# Mutating a nanobody against 5-formyltetrahydrofolate cyclo-ligase

The target is 5-formyltetrahydrofolate cyclo-ligase, an enzyme of folate metabolism, from Gammaproteobacteria.

Target sequence: MPALRRSLRAGRRQIGRSARRLAAAAVARKLSTLPAFQRASRVAGYWPADGEIDPLPALARAFVAGKACYLPVLCPQRDGHLHFAPWWPGAPLRRNRFGIAEPLVPRREWLAPRMLDLVLLPLVGFDMAGNRLGMGGGYYDRSFAFLRPGCWHRPRLVGVAFDRQRVEGLPRRAWDVPLDAVITERHRHLFGLL

Starting nanobody (VHH): QVQLVESGGGMVQPGGSLRLSCAASGFTFSDYYMSWVRRAPGKGPEWVSVISKDGSSTSYADSVEGRFTISRDNAKNTLYLQMNSLKPEDTALYYCARISILPGGPARYYWGQGTQVTVSS

In silico complex, binder last:
Amino acid sequence: MPALRRSLRAGRRQIGRSARRLAAAAVARKLSTLPAFQRASRVAGYWPADGEIDPLPALARAFVAGKACYLPVLCPQRDGHLHFAPWWPGAPLRRNRFGIAEPLVPRREWLAPRMLDLVLLPLVGFDMAGNRLGMGGGYYDRSFAFLRPGCWHRPRLVGVAFDRQRVEGLPRRAWDVPLDAVITERHRHLFGLL
Amino acid sequence: QVQLVESGGGMVQPGGSLRLSCAASGFTFSDYYMSWVRRAPGKGPEWVSVISKDGSSTSYADSVEGRFTISRDNAKNTLYLQMNSLKPEDTALYYCARISILPGGPARYYWGQGTQVTVSS
């Protein structure tokens, strides 16, 4: 997997600025037609890094439409875990120890992962079985581990990616939490009922 | 009671300028981030700009950056949007919005009634 991860990351970084802007807009349009996204009241995105497709246009449209919007923050009590801070377009940000922007909002306003309705996730690669290849830190799998037993149906986990990040057959481990969908600039790839 | 009243809209030719104002009352204006949002005919609302509580930090949508300037006068409880180099695509109903974060709750806009801007030749 390290070689595949390196190759996909390199390809993602080479996508030009104009194509990235068009792709972000296309993803925003496709999400607006997804019933699970339309129904969601509390939606998390992510701050794009390392050539990731930008979900913030979709999140901004959601906020203006009246949805509660969030970005991940490092949970101070549980290393390797995420909480979620309120976000709005142009919100004040501070970079965490990994250089990732986090909303500068008091911790009392943060949400635990289980309080969200839908989560937009970054990924390096995905397959048509709903498996994803991340950066290897395990933050999303640990933070959403409560979904693994199958008795929870919320939040929905929706990957956001360039369509070129699709691959054949990714491994699924016992601790992996699969995606419900992946939205790309070209397609809505649905893996379950949304 | 919280009130946000926008003014300064009107008709202007492409390339022209307008300055929008938003008079705020019923709350401590300087405690809040303020935003401009617009709704073009047949389209959903679009975020335009945001300004920090003391006015020291601003941010803009890509479509207006370099042409629009958000500002505030906390002594007068007034938010402004200076719009230059206007294009037909800027035609919209423009809203002033207050951003609030409630304890344990989400961030939310509180809306004004809007002022119409029409850019046509």

The site on the target includes a loop carrying Trp88, Pro89, Gly90 and Pro92, a stretch from Leu104 to Met115, and a patch around Phe63 and Ala68. Numbering runs sequentially along each chain rather than by an antibody scheme. All structures and outcomes here are computed predictions, and real binding may differ. Each variant is made from the reference, the best design so far, beginning with the starting nanobody.

## S52I, A107V and Y109F

The first variant combines S52I in CDR2 with A107V and Y109F in CDR3, and it is a better predicted binder. Binder Ser52 has no stable partner, whereas Ile52 lies against target Pro92 and Leu104, a nonpolar surface that plausibly suits it. Binder Val107 keeps target Trp88 but leaves Phe63, while binder Phe109 keeps target Phe63 and trades Val64 for Trp88.

The nanobody also repositions. Its Tyr33 gains a hydrogen bond to the backbone of target Leu104, and its Gly104 loses a backbone hydrogen bond to target Glu109. No single mutation can take the credit, and all three enter the new reference.

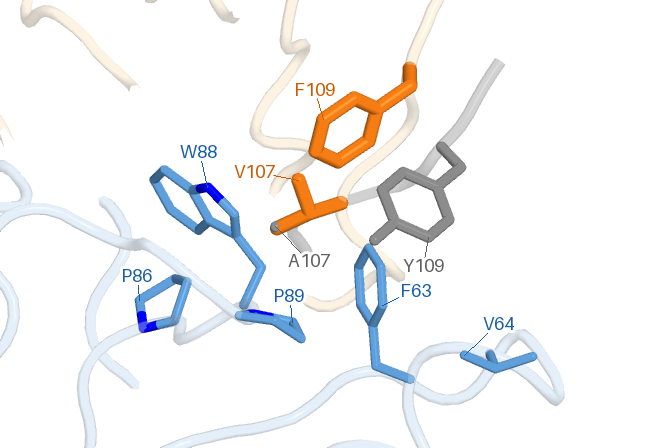
A107V and Y109F near target Phe63, Val64 and Trp88, with old side chains in gray, new ones in orange and target residues in blue. Throughout, dashed lines are the polar contacts of just the one model drawn; the discussion ignores those that don't recur across predictions.

## I99A

With I99A in CDR3, the modelled interaction gets much weaker. Binder Ile99 rests on target Trp88, which alanine hardly reaches. Hydrogen bonds also disappear between binder Ser59 and the backbone of target Gly90, and between the backbone of binder Gly104 and target Arg42. The isoleucine probably both covers the indole ring and steadies the surrounding interface. The reference keeps it.

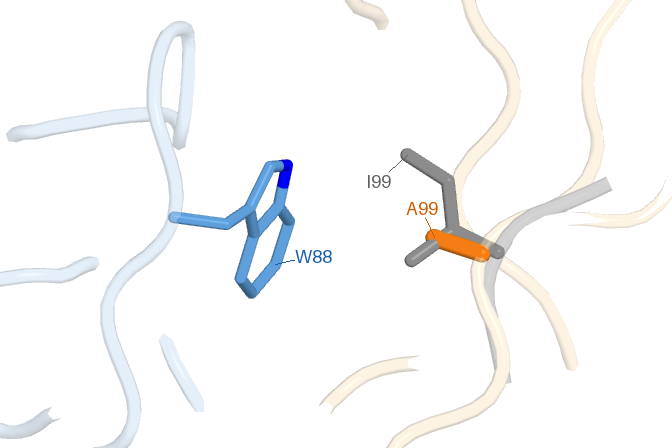
I99A beside target Trp88.

## I101R and V107P

The CDR3 pair I101R and V107P scores far below the reference. Beforehand, binder Ile101 contacts target Pro86, Trp88, Val105 and Glu109, and binder Val107 also meets Trp88. The variant cannot be placed reliably on the target, so its contacts are unknown. A charge may fit poorly in this mostly nonpolar spot, or proline may distort the loop. Neither mutation is kept.

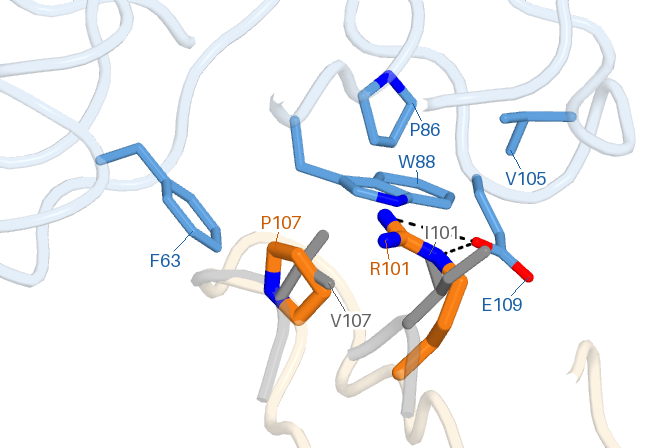
I101R and V107P with target Phe63, Pro86, Trp88, Val105 and Glu109.

## I99W and G105W

I99W and G105W put two tryptophans into CDR3, and the predicted effect is strongly negative. In the reference, binder Ile99 sits against target Trp88, and binder Gly105 only grazes target Ala68 and Tyr70. No dependable binding arrangement emerges for the variant. Crowding beside Trp88 is one possible cause, but either tryptophan could be responsible, and both are dropped.

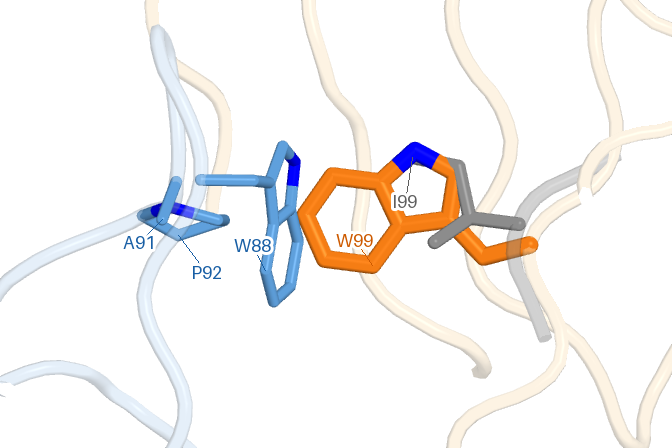
I99W near target Trp88, Ala91 and Pro92, with the variant laid onto the earlier design's pose.

## V50Y and F109V

Combining V50Y in CDR2 with F109V in CDR3 gives a poorer predicted binder. Binder Tyr50 retains valine's contact with target Pro92 and reaches target Leu104, also hydrogen bonding to its backbone. Binder Val109 still touches target Trp88 but loses Phe63.

The nanobody settles differently, and its Tyr33 gives up target Trp88, Pro92 and the hydrogen bond to Leu104. The new contacts seem to come at the expense of established ones, whether through added bulk at binder position 50 or the missing ring at 109. The reference stands.

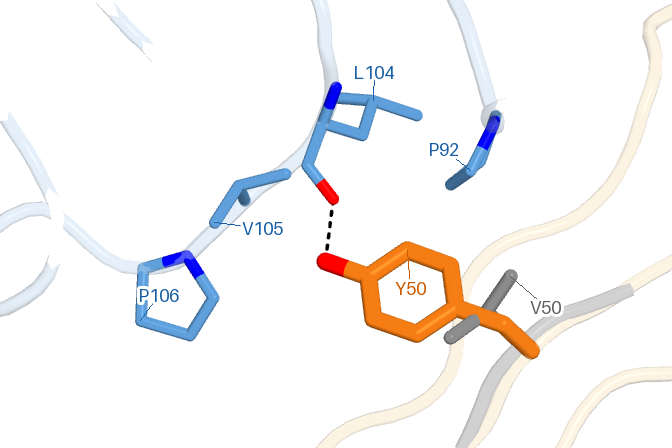
V50Y near target Pro92 and Leu104, with the old binder laid onto the new pose.

## S57Y and S59W

The modelled interaction gets weaker when CDR2 takes S57Y and S59W. Binder Ser57 only brushes target Pro92 and Leu104, while Tyr57 leans on Leu104. Binder Trp59 covers both of those target residues, but serine's hydrogen bond to the backbone of target Gly90 is gone. The extra aromatic surface may not repay the loss of a small polar residue that already fits. Both serines stay.

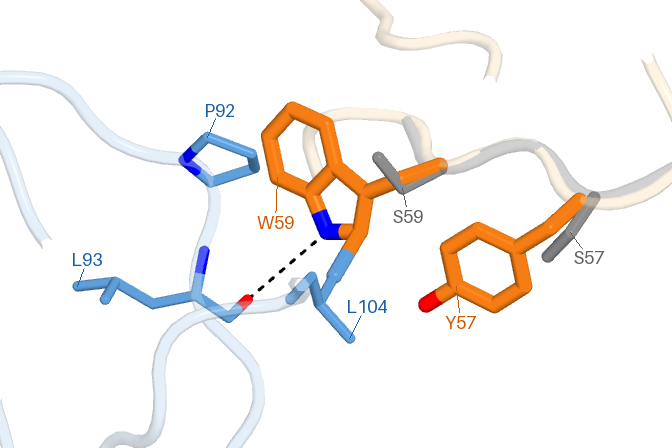
S59W and S57Y near target Pro92, Leu93 and Leu104, with the old binder laid onto the new pose.

## G105R

G105R in CDR3 has a positive predicted effect. Like the glycine, binder Arg105 makes only marginal contact with target Ala68 and Tyr70. The gains appear in its neighbours: binder Pro103 now meets target Glu109, and binder Pro106 meets target Gly66 and Lys67. Replacing a flexible glycine may favor a loop shape that lies closer to the target. This variant becomes the reference.

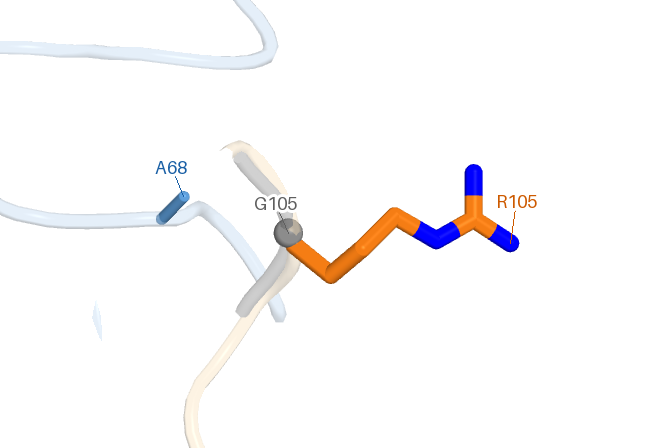
G105R beside target Ala68.

## Y33M

The CDR1 variant Y33M scores below the reference. Binder Met33 preserves the contacts with target Trp88 and Pro92, but has no hydroxyl to bond to the backbone of target Leu104. Nearby, target Pro92 loses binder Ile52 and gains binder Ser59. Nonpolar contact appears to be only part of what the tyrosine provides, and Tyr33 is retained.

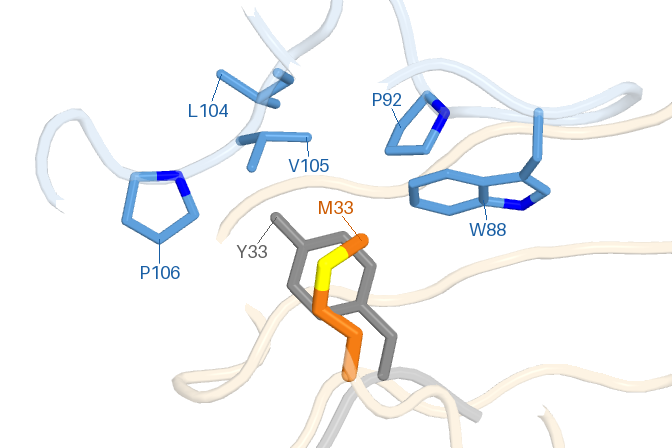
Y33M with target Trp88, Pro92 and Leu104.

## I101K

I101K in CDR3 makes a far poorer predicted binder. Binder Lys101 forms a salt bridge with target Glu109, but gives up isoleucine's packing against target Pro86, Trp88 and Val105. The nanobody shifts, its Tyr33 loses the hydrogen bond to target Leu104, and its Val50 and Ile52 leave target Pro92. A charge pair apparently cannot replace the nonpolar fit here, so Ile101 stays.

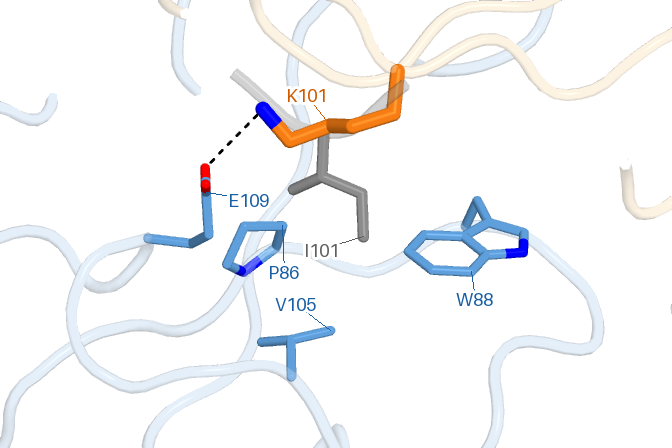
I101K among target Pro86, Trp88, Val105 and Glu109.

## L102R and P103K

With L102R and P103K in CDR3, the modelled interaction gets stronger. Binder position 102 only skims target Glu109 before and after. Binder Lys103 keeps proline's contact with Glu109, adds a hydrogen bond to it from its own backbone, and extends to target Leu111 and Met115. Binder Ser59 also picks up target Pro92.

Unlike proline, lysine has a backbone NH to donate and a long chain that can lie along nonpolar residues. The contacts therefore point to P103K, although it is not tested alone. Both mutations carry forward.

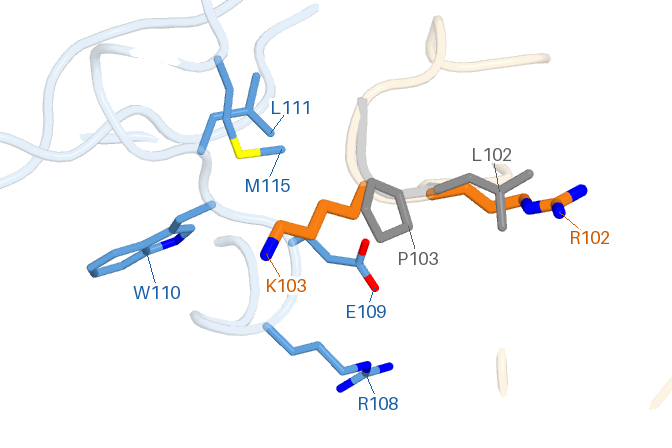
P103K and L102R near target Glu109, Leu111 and Met115.

## V50I

V50I adds a single carbon in CDR2, and the variant scores far below the reference. Binder Ile50 still contacts target Pro92 and also reaches Gly90. The contacts do not explain so large a drop. Tight space is a possibility, consistent with the earlier variant containing V50Y. The reference keeps Val50.

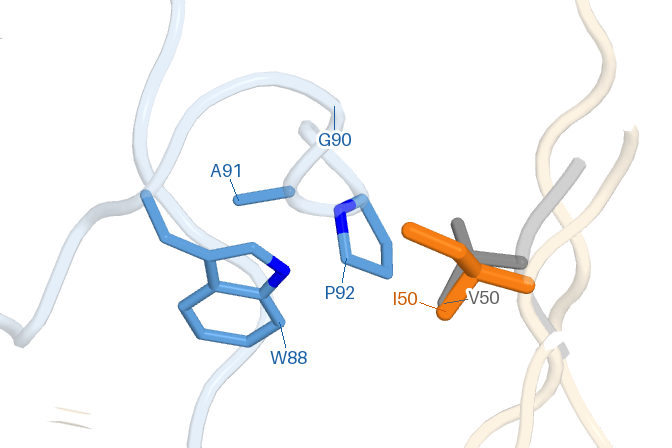
V50I beside target Trp88, Gly90, Ala91 and Pro92.

## R102P

The predicted effect of R102P in CDR3 is about neutral. Neither arginine nor proline makes much contact with target Glu109. Binder Ser59 loses target Pro92 and binder Lys103 loses target Met115, at no evident cost. This suggests that Arg102 contributes little, though it remains in the reference.

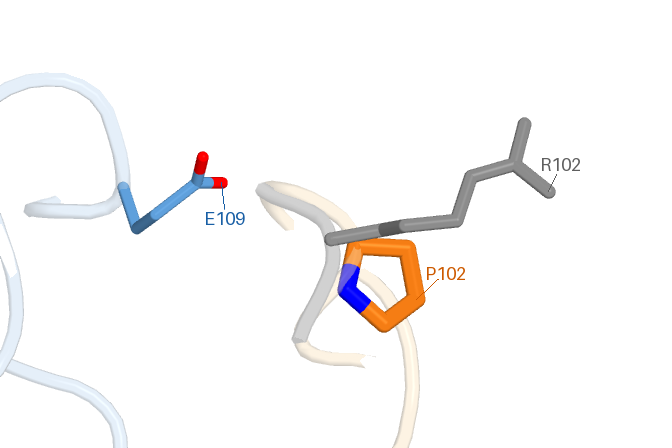
R102P beside target Glu109.

## R105Y

R105Y in CDR3 scores roughly level with the reference. Binder Tyr105, like the arginine, stays at the fringe of target Ala68 and Tyr70. The earlier gain from G105R thus probably owes more to replacing glycine than to adding positive charge. Arg105 is kept.

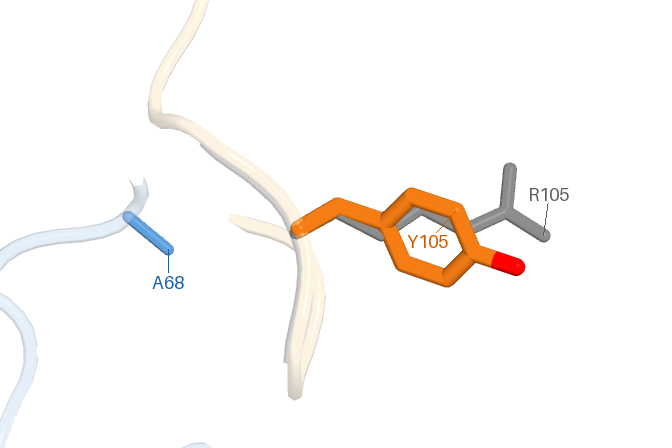
R105Y beside target Ala68.

## I101W, K103N and V107M

Together, the CDR3 mutations I101W, K103N and V107M have a strongly negative predicted effect. Binder Trp101 keeps isoleucine's partners and adds target Val105 and Pro106. However, binder Asn103 loses lysine's hold on target Glu109, Leu111 and Met115, and binder Met107 leaves target Trp88 without finding another partner.

In the altered pose, binder Tyr33 and Ile99 also come off Trp88. Losing so much packing around that ring is a likely cause, though it cannot be assigned to one mutation. None is kept.

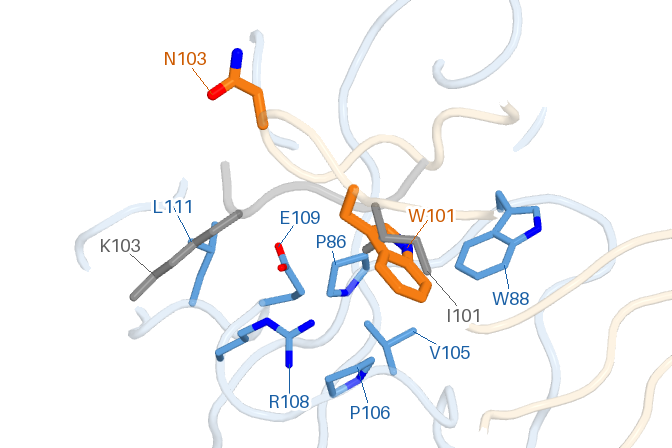
I101W and K103N near target Pro86, Trp88, Glu109 and Leu111.

## S59Y

With S59Y in CDR2, the modelled interaction gets much weaker. Binder Tyr59 keeps serine's contact with target Pro92 and adds Leu104. Meanwhile, binder Tyr33 moves onto target Pro106, losing Trp88, Pro92 and its hydrogen bond to Leu104. The new ring seems to compete with Tyr33 for the same surface, and Ser59 stays.

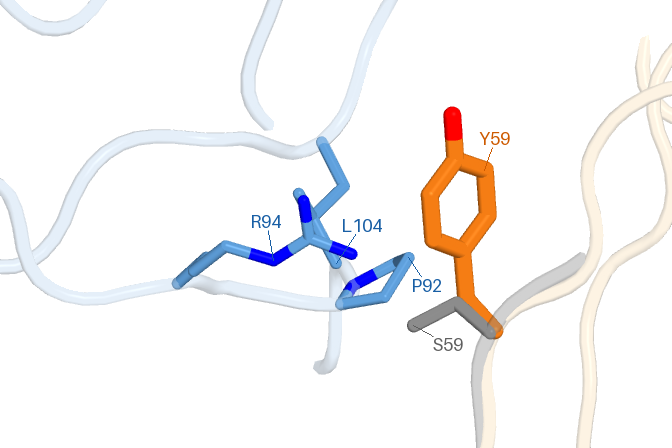
S59Y near target Pro92, Arg94 and Leu104, with the old binder laid onto the new pose.

## The final design

The best design carries S52I, L102R, P103K, G105R, A107V and Y109F. It is a far better predicted binder than the starting nanobody, and its interface is modelled with confidence.

Final sequence: QVQLVESGGGMVQPGGSLRLSCAASGFTFSDYYMSWVRRAPGKGPEWVSVIIKDGSSTSYADSVEGRFTISRDNAKNTLYLQMNSLKPEDTALYYCARISIRKGRPVRFYWGQGTQVTVSS

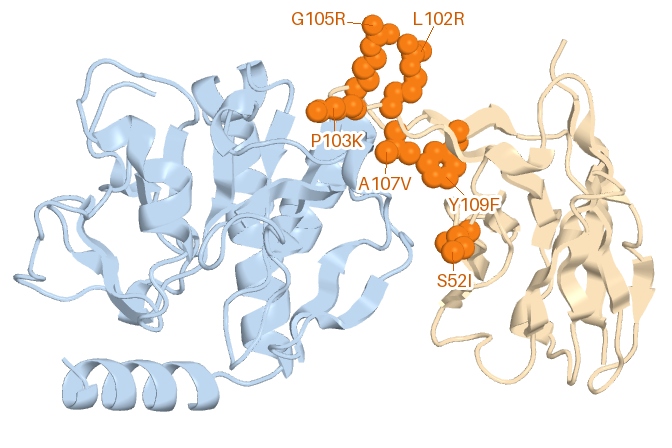
The whole final complex, with the target in pale blue, the binder in pale orange and side chains that differ from the start as orange spheres.

## What this target wants from a binder

The predictions favor a nonpolar cluster around target Trp88, formed by binder Tyr33, Ile99, Ile101, Val107 and Phe109, with the last also reaching target Phe63. Single mutations give the clearest support to isoleucine at binder positions 99 and 101, and to tyrosine at 33, which combines packing with a hydrogen bond to the target backbone.

Along target Pro89 to Pro92, they favor binder Trp47 accompanied by modest side chains: valine at 50, isoleucine at 52 and serine at 59. In CDR3, they favor Lys103 against target Glu109 and Leu111, and arginine or tyrosine over glycine at 105, while position 102 accepts arginine or proline. Binder Gly104 supplies backbone hydrogen bonds to target Arg42 and Tyr70, and binder Pro106 covers target Gly66 to Ala68, though neither is varied.

The predictions disfavor shrinking binder Ile99, placing a positive charge at 101, and enlarging 50 or 59. Added contacts do not ensure a better predicted binder, especially when they draw binder Tyr33 away from target Trp88 and Leu104.